The starting design is a nanobody that sits against a largely helical face of an anti-sigma factor antagonist from Virgisporangium, using its CDR3 loop and a few framework residues. Structures are models, and whether an edit strengthens, weakens or maintains binding is decided by computation, not measurement. Residues are numbered sequentially along each chain, not by an antibody scheme.

Target: MTVDPGTQLTVQPVGDDVVRVSGELDIRTCERLERMAGALVDNGHRVVLDLGELTFCDSTGLAVLVRLHKRAEAAGGTLVLRSPVPRVHNLLTLTGLTRLFRVE

Starting nanobody: DVQLVESGGGLVNPGGSLRLSCAASGRTSSIKVMGWFRQAPGKEREFVVAIEGGRAYYDAVSLEGRFTISRDNAKNTVYLQINSLRPEDTAVYYCASGNELFEVGDGLILIPAYWGQGTLVTVSS

Predicted structure:
Amino acid sequence: MTVDPGTQLTVQPVGDDVVRVSGELDIRTCERLERMAGALVDNGHRVVLDLGELTFCDSTGLAVLVRLHKRAEAAGGTLVLRSPVPRVHNLLTLTGLTRLFRVE
Amino acid sequence: DVQLVESGGGLVNPGGSLRLSCAASGRTSSIKVMGWFRQAPGKEREFVVAIEGGRAYYDAVSLEGRFTISRDNAKNTVYLQINSLRPEDTAVYYCASGNELFEVGDGLILIPAYWGQGTLVTVSS
């Protein structure tokens, strides 16, 4: 597992189809998440993104999460957002995305 | 950065009409989609309508034919005409801008990068 020194986002597989996402999800870091989680959701399984250590997300990050959701559905799977911190959960609420995502 | 300023809210009688405006300023060349959300008292904020490339995209509720969005690209301003106002339209209306519209389920969502301050529309009962 490597941390991109310029982006401060860590994407770490921690189990079968479970990925821990830590740090900040924005325009500088979102492509890494999209590539790594995209590969998992393309398998059509239930994929969990553990957001418990994701401290920041902006509209660019939300767009990646929506694209991953659509990609999972297209593959016949499910994307689950686990334990978003209050700041991130509030962003989902403000944008109306709590209805889209399965949040645990 | 982009700044969005709404205007046009107020108190109206049922059946009346209002025209809301949202003027964008700042780095407006980066704005691809503009639209409106609303938040009724005690409810979550909800998407209403957006415009991209001159084409309007309505949420299902807005398709009752009462809401019309338009955009003046020269002024970087969007308008929301709301006709036949009902008490359930009472809400703070927020202008929003961003880069993408998504089809999600049977509806659409704008993912905003920027929000306005909101303008209150009150429809008397």
């Amino acid at each position: 597992m490597t941390v991109d020194p310029g982006t401060q986002l860590t994407v770490q597989p921690v189990g079968d189809d479970v990925v821990r996402v830590s740090g900040e999800l924005d325009i500088r870091t979102c492509e890494r998440l999209e590539r790594m989680a995209g590969a998992l959701v393309d398998n059509g399984h239930r994929v969990v993104l553990d957001l418990g250590e994701l401290t920041f997300c902006d509209s660019t990050g939300l767009a990646v999460l929506v694209r991953l959701h659509k990609r999972a559905e297209a593959a016949g799977g499910t994307l689950v957002l686990r334990s978003p911190v209050p700041r991130v959960h509030n962003l989902l609420t403000l944008t109306g995305l709590t209805r889209l995502f399965r949040v645990e | 950065d982009v700044q969005l300023v709404e205007s046009g809210g107020g108190l109206v009688n049922p059946g009346g009409s209002l025209r809301l405006s949202c003027a964008a300023s700042g780095r407006t060349s980066s704005i691809k989609v503009m639209g409106w959300f609303r938040q009724a008292p005690g409810k979550e904020r909800e998407f209403v309508v957006a415009i991209e490339g001159g084409r309007a995209y309505y949420d299902a509720v807005s398709l009752e034919g009462r809401f019309t969005i338009s955009r003046d690209n020269a002024k970087n301003t969007v308008y929301l005409q709301i006709n036949s106002l009902r008490p359930e339209d009472t809400a703070v209306y927020y202008c929003a801008s961003g880069n993408e519209l998504f089809e999600v389920g049977d509806g659409l969502i704008l993912i905003p990068a920027y929000w306005g301050q909101g303008t209150l529309v009150t429809v008397s009962s």

In CDR3, Glu100, Phe102, Glu103 and Ile111 meet the target's helical stretch from Ser59 to Lys70. Val104, Ile109 and Pro112, with framework residues Glu44, Arg45 and Trp115, meet a second target stretch, from Thr93 to Leu100, which includes a turn at Gly96.

The design with p.Ile111Leu is predicted to bind more weakly than the start. In CDR3, isoleucine lies against the target's Ser59, Leu62, Ala63 and Val66; leucine gives up Ser59 and reaches Leu97. Both are hydrophobic and equal in size, so the position of the branch probably matters to the fit.

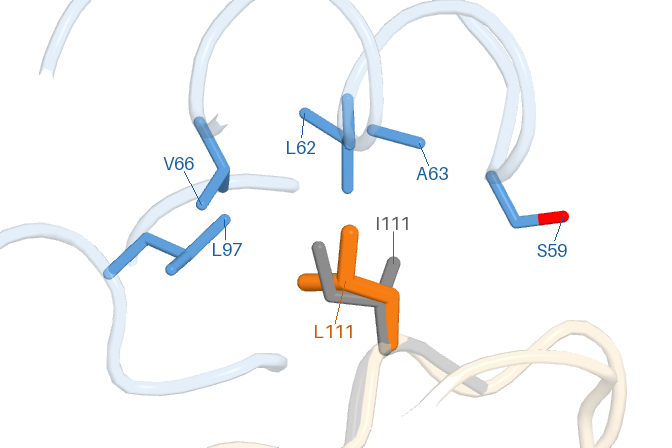
The edit p.Ile111Leu near target Ser59, Leu62, Ala63, Val66 and Leu97, with the old side chain gray, the new one orange and target residues blue. Here and below, any dashes link polar atoms that lie close in one sampled model; the text follows the consensus of the predictions, so the two can differ.

With p.Phe102Leu + p.Glu103Ala, predicted binding is much weaker. The binder's Phe102 had covered target Ala63, Val66 and Arg67, while the backbone of Glu103 hydrogen-bonded to target Lys70. The new design cannot be placed reliably. Losing the broad ring is a plausible cause, but the two edits cannot be judged separately.

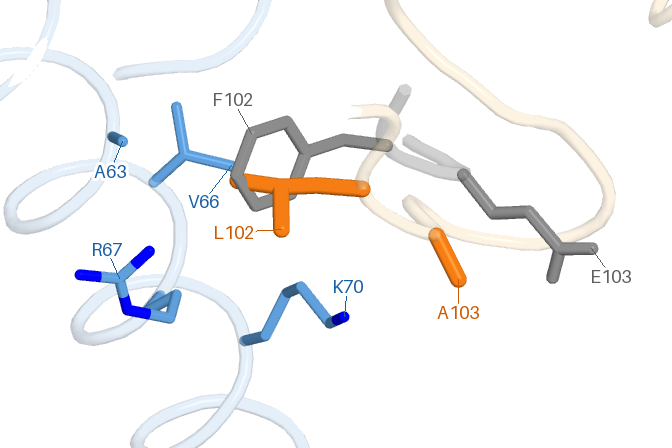
The edits p.Phe102Leu + p.Glu103Ala beside target Ala63, Val66, Arg67 and Lys70.

The edit p.Ile109Phe gives a design that is predicted to bind more tightly, and it becomes the current lead. Isoleucine at this CDR3 position reaches only the target's Leu97, whereas phenylalanine spreads across Gly96, Leu97 and Leu100. Glycine has no side chain, which may let a flat ring settle close to the backbone beside the leucines. Framework Phe37 also gains contact with target Thr95, although Pro112 eases away from it and the binder's Glu44 and Glu103 lose their hydrogen bonds to target Thr98 and Lys70.

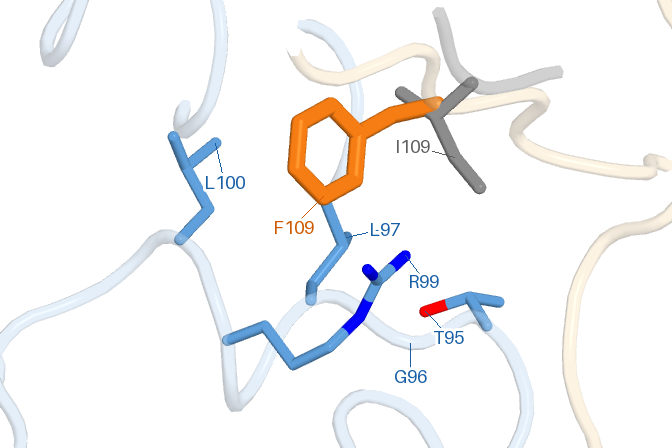
The edit p.Ile109Phe with target Thr95, Gly96, Leu97, Arg99 and Leu100.

Adding p.Gly107Arg leaves predicted binding about the same, and the edit is not kept. The CDR3 glycine has no lasting contact with the target, while arginine brings a positive charge near the target's Arg99. The backbone bond from binder Glu103 to target Lys70 returns. Any repulsion may be offset, or softened by solvent.

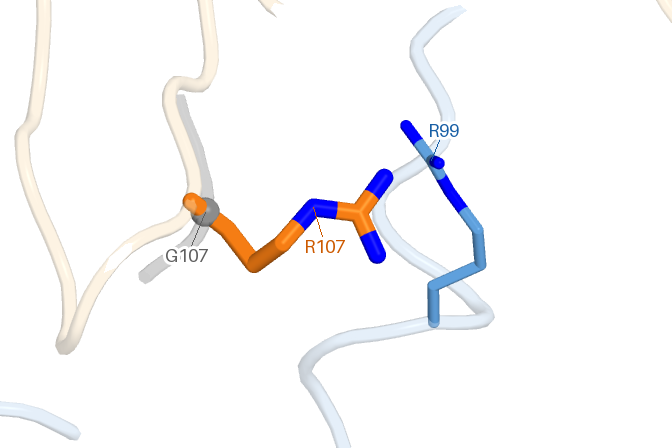
The edit p.Gly107Arg near target Arg99.

The design carrying p.Glu52Arg + p.Glu100Asp is predicted to bind more tightly and takes over as the current lead. Position 52, in CDR2, makes no persistent target contact with either residue. In CDR3, the shorter aspartate trades the salt bridge with target Arg67 for contact with Ala63. The binder's Pro112 returns to target Thr95, while Ile111 loosens from target Ala63 and Val66. These shifts do not clearly explain the gain, and neither edit can claim it alone, but the salt bridge appears dispensable.

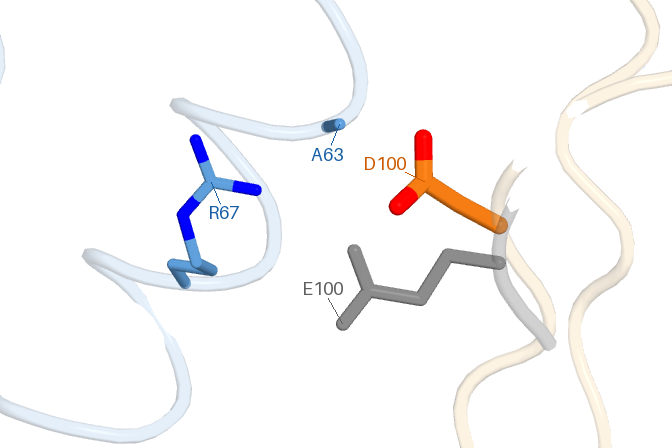
The edit p.Glu100Asp beside target Ala63 and Arg67.

With p.Leu110Phe, tighter binding is predicted, and this design becomes the current lead. Old and new CDR3 side chains alike only graze the target's Thr95, and binder Pro112 slips from that residue again. The contacts leave the improvement unexplained; an effect on the loop's shape is one possibility.

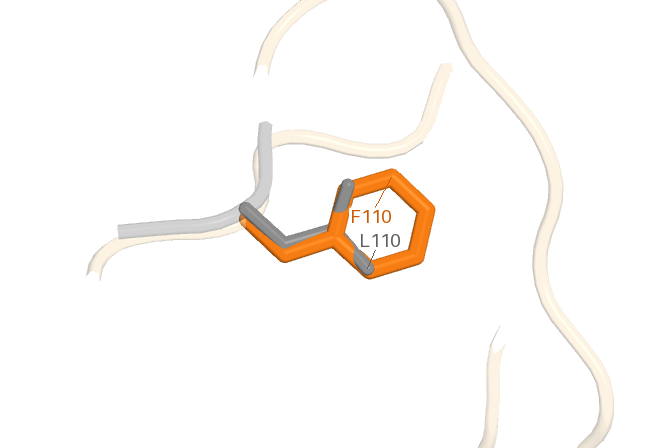
The edit p.Leu110Phe, with no target residue near enough to be drawn.

The reversion p.Phe109Ile is predicted to bind much more weakly. In the current lead, the ring spans target Gly96, Leu97, Arg99 and Leu100, and isoleucine retains only Leu97. The binder's Ile111 also shifts from target Leu97 to Ala63. Glu103 regains its backbone bond to target Lys70, which evidently cannot make up for the lost coverage.

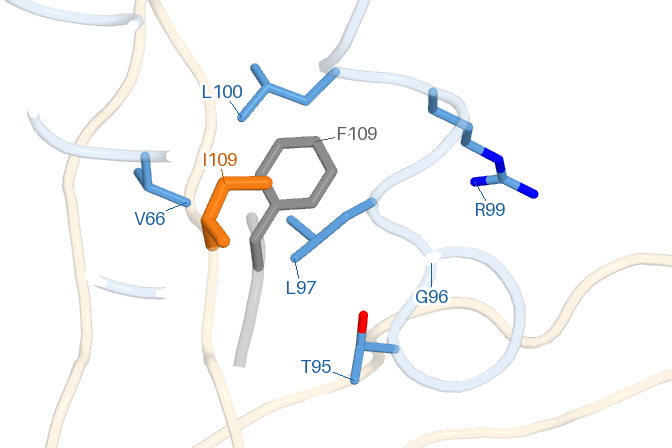
The edit p.Phe109Ile with target Val66, Thr95, Gly96, Leu97, Arg99 and Leu100.

For p.Phe109Asn, the prediction is far weaker binding than the current lead. No dependable pose emerges to replace the ring's contacts from target Gly96 to Leu100. A small polar amide is probably a poor partner for the leucines there.

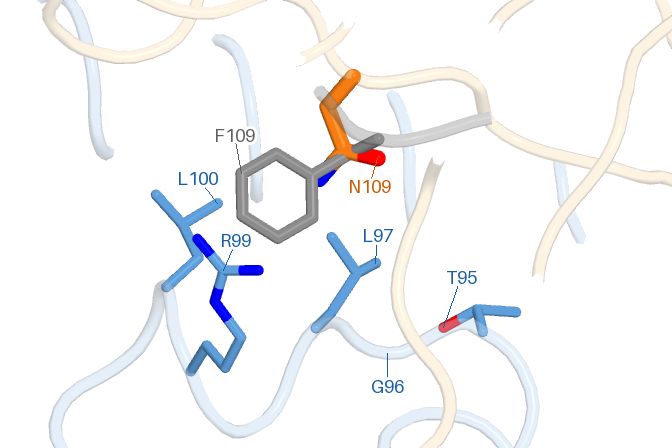
The edit p.Phe109Asn with target Thr95, Gly96, Leu97, Arg99 and Leu100.

Combining p.Phe109Val + p.Pro112Leu also weakens predicted binding sharply. The pair removes both the ring and a CDR3 proline that brushes target Ser59 and Thr95, and the binder's placement becomes uncertain. Proline restricts the backbone, so its loss could add to the reduced packing, though this design cannot apportion the effect.

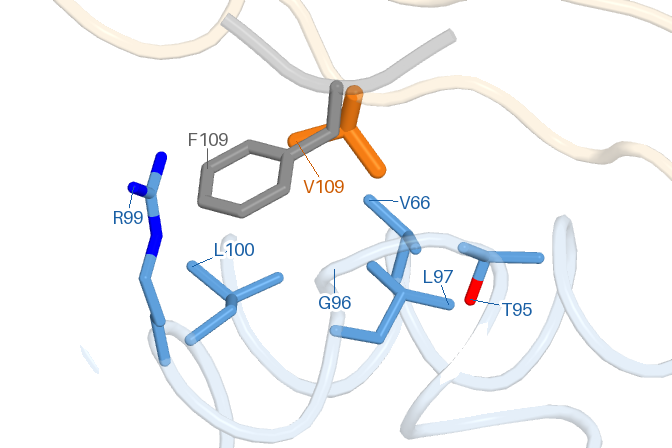
The edit p.Phe109Val, from the paired design, with target Val66, Thr95, Gly96, Leu97, Arg99 and Leu100.

The design with p.Phe109Trp is predicted to bind about as tightly as the current lead, which stays in place. Tryptophan covers the same target residues as phenylalanine, namely Gly96, Leu97, Arg99 and Leu100, while framework Trp115 loses contact with target Leu94. The site seems to accept a larger aromatic face without rewarding the extra bulk.

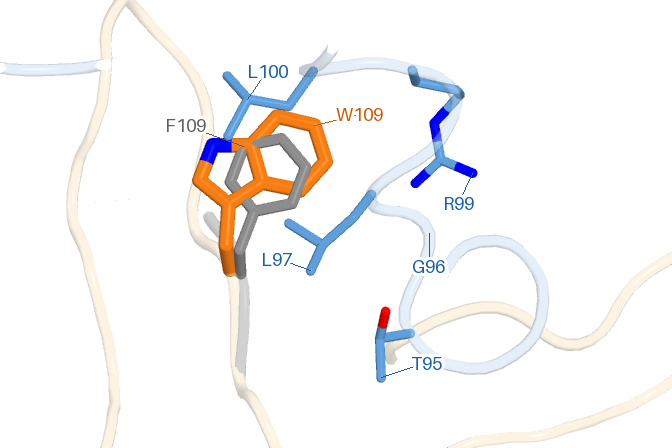
The edit p.Phe109Trp with target Thr95, Gly96, Leu97, Arg99 and Leu100.

On its own, p.Phe109Val is predicted to make binding much weaker. Like isoleucine, valine keeps only target Leu97, and the binder's Glu103 and Ile111 adjust in the same way. This edit is thus enough for a large loss even with Pro112 intact. Hydrophobicity without reach appears insufficient here.

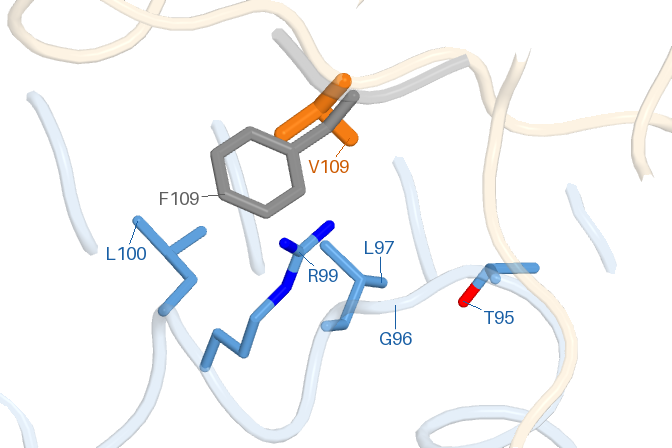
The single edit p.Phe109Val with target Thr95, Gly96, Leu97, Arg99 and Leu100.

After p.Phe109Thr, the design is expected to bind far more weakly. Threonine resembles valine in shape but swaps a methyl for a hydroxyl, so it offers still less nonpolar surface to the target leucines that the ring had covered. The model settles on no trustworthy pose.

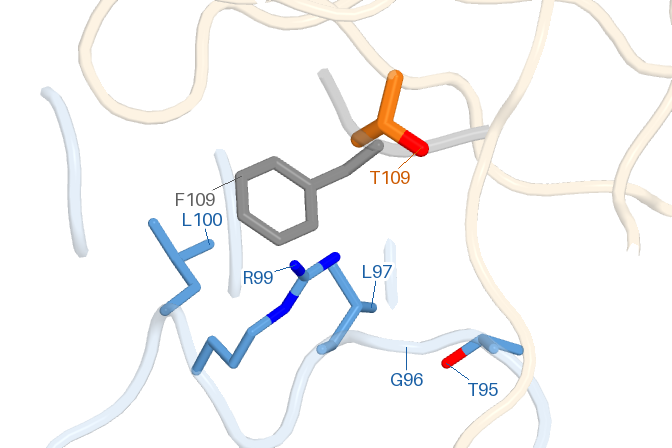
The edit p.Phe109Thr with target Thr95, Gly96, Leu97, Arg99 and Leu100.

The edit p.Phe102Tyr yields a design that is predicted to bind more weakly than the current lead. Tyrosine preserves the ring's contacts with target Ala63, Val66 and Arg67 and adds a hydrogen bond to Arg67, while binder Ile111 regains target Ala63. The contacts alone do not account for the loss. Perhaps the new bond fails to repay the cost of stripping water from the hydroxyl.

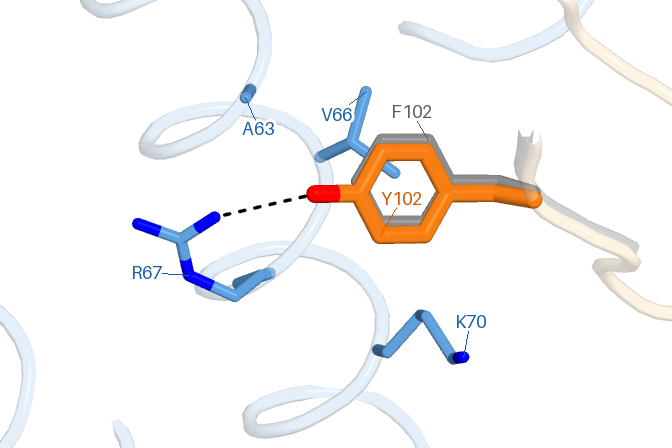
The edit p.Phe102Tyr beside target Ala63, Val66, Arg67 and Lys70.

With p.Phe109Lys, binding is predicted to be much weaker, and the complex has no reliable arrangement. Lysine is long but lacks a flat face, and it would carry a positive charge toward the target's leucines and Arg99. Both features probably count against it.

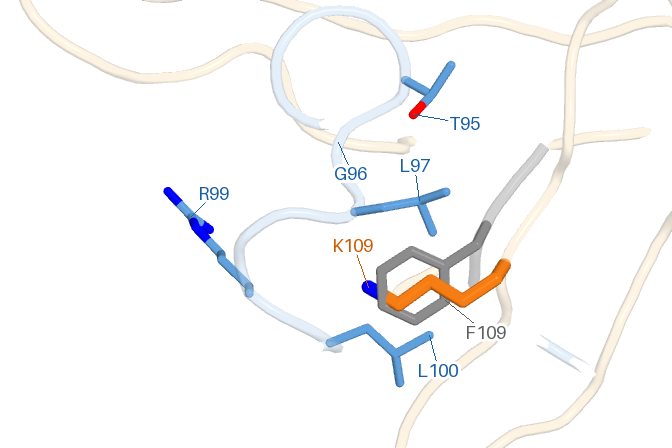
The edit p.Phe109Lys with target Thr95, Gly96, Leu97, Arg99 and Leu100.

Predicted binding is essentially unchanged by p.Asp100Trp, so aspartate is retained. Tryptophan keeps the contact with target Ala63 and extends to Ser59. That such different side chains fare alike suggests that this CDR3 position lies at a tolerant edge of the interface.

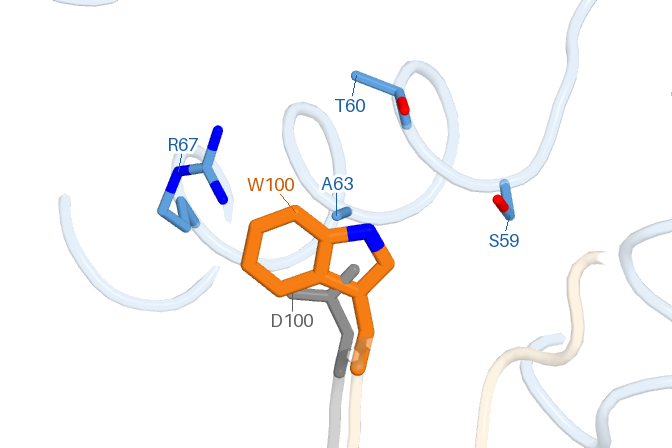
The edit p.Asp100Trp beside target Ser59, Thr60, Ala63 and Arg67.

The design with p.Phe102Ile + p.Phe109Ile is predicted to bind far more weakly. Without these rings, the binder shifts on the target. Position 102 leaves target Ala63, Val66 and Arg67 for Ser59, while position 109 keeps Leu97 but otherwise moves to Ser59, Leu62 and Ala63. The binder's Val104 exchanges target Lys70 and Leu100 for Ala63 and Val66, Asp100 loses its contact, and Asp106 forms a salt bridge with target Lys70. The rings may help fix the loop's position, although p.Phe109Ile alone already causes a large predicted loss, leaving the share of p.Phe102Ile uncertain.

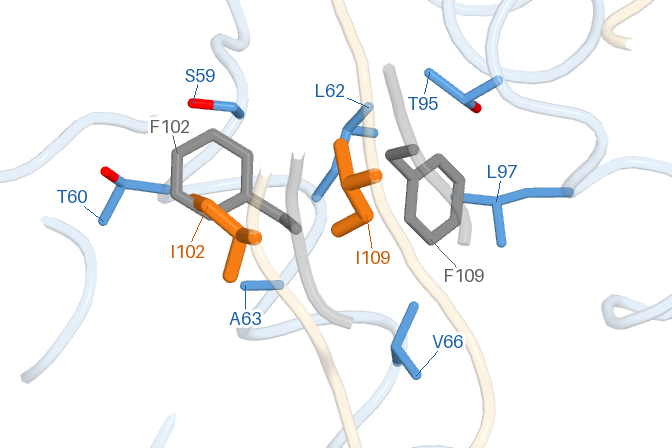
The edits p.Phe102Ile + p.Phe109Ile, with the old binder laid onto the new pose, near target Ser59, Thr60, Leu62, Ala63, Val66, Thr95 and Leu97.

The best design overall carries p.Glu52Arg + p.Glu100Asp + p.Ile109Phe + p.Leu110Phe. It is predicted to bind much more tightly than the start, with a confidently modelled interface.

Final nanobody: DVQLVESGGGLVNPGGSLRLSCAASGRTSSIKVMGWFRQAPGKEREFVVAIRGGRAYYDAVSLEGRFTISRDNAKNTVYLQINSLRPEDTAVYYCASGNDLFEVGDGLFFIPAYWGQGTLVTVSS

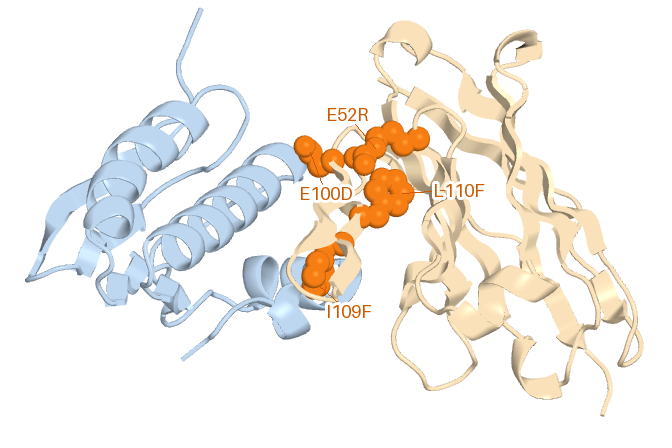
The whole final complex, with the target pale blue, the binder pale orange and the side chains that differ from the start as orange spheres.

On this target, the predictions favor broad hydrophobic coverage by CDR3. The clearest preference is for an aromatic residue at binder position 109, either phenylalanine or tryptophan, lying over target Gly96, Leu97, Arg99 and Leu100. Phenylalanine is favored at 102, against target Ala63, Val66 and Arg67, and isoleucine at 111, against target Ser59, Leu62, Val66 and Leu97. The binder's Val104 completes the patch at target Lys70 and Leu100, while framework Glu44, Arg45 and Trp115 rest on target Thr93 and Leu94, though none of these is varied. Phenylalanine at 110 and the pairing of Arg52 with Asp100 are also favored, for reasons the contacts do not reveal, and binder positions 100 and 107 show some tolerance. The predictions argue against smaller aliphatic, polar or positively charged side chains at 109, tyrosine at 102 and leucine at 111, and against assuming that an added hydrogen bond or salt bridge means tighter binding.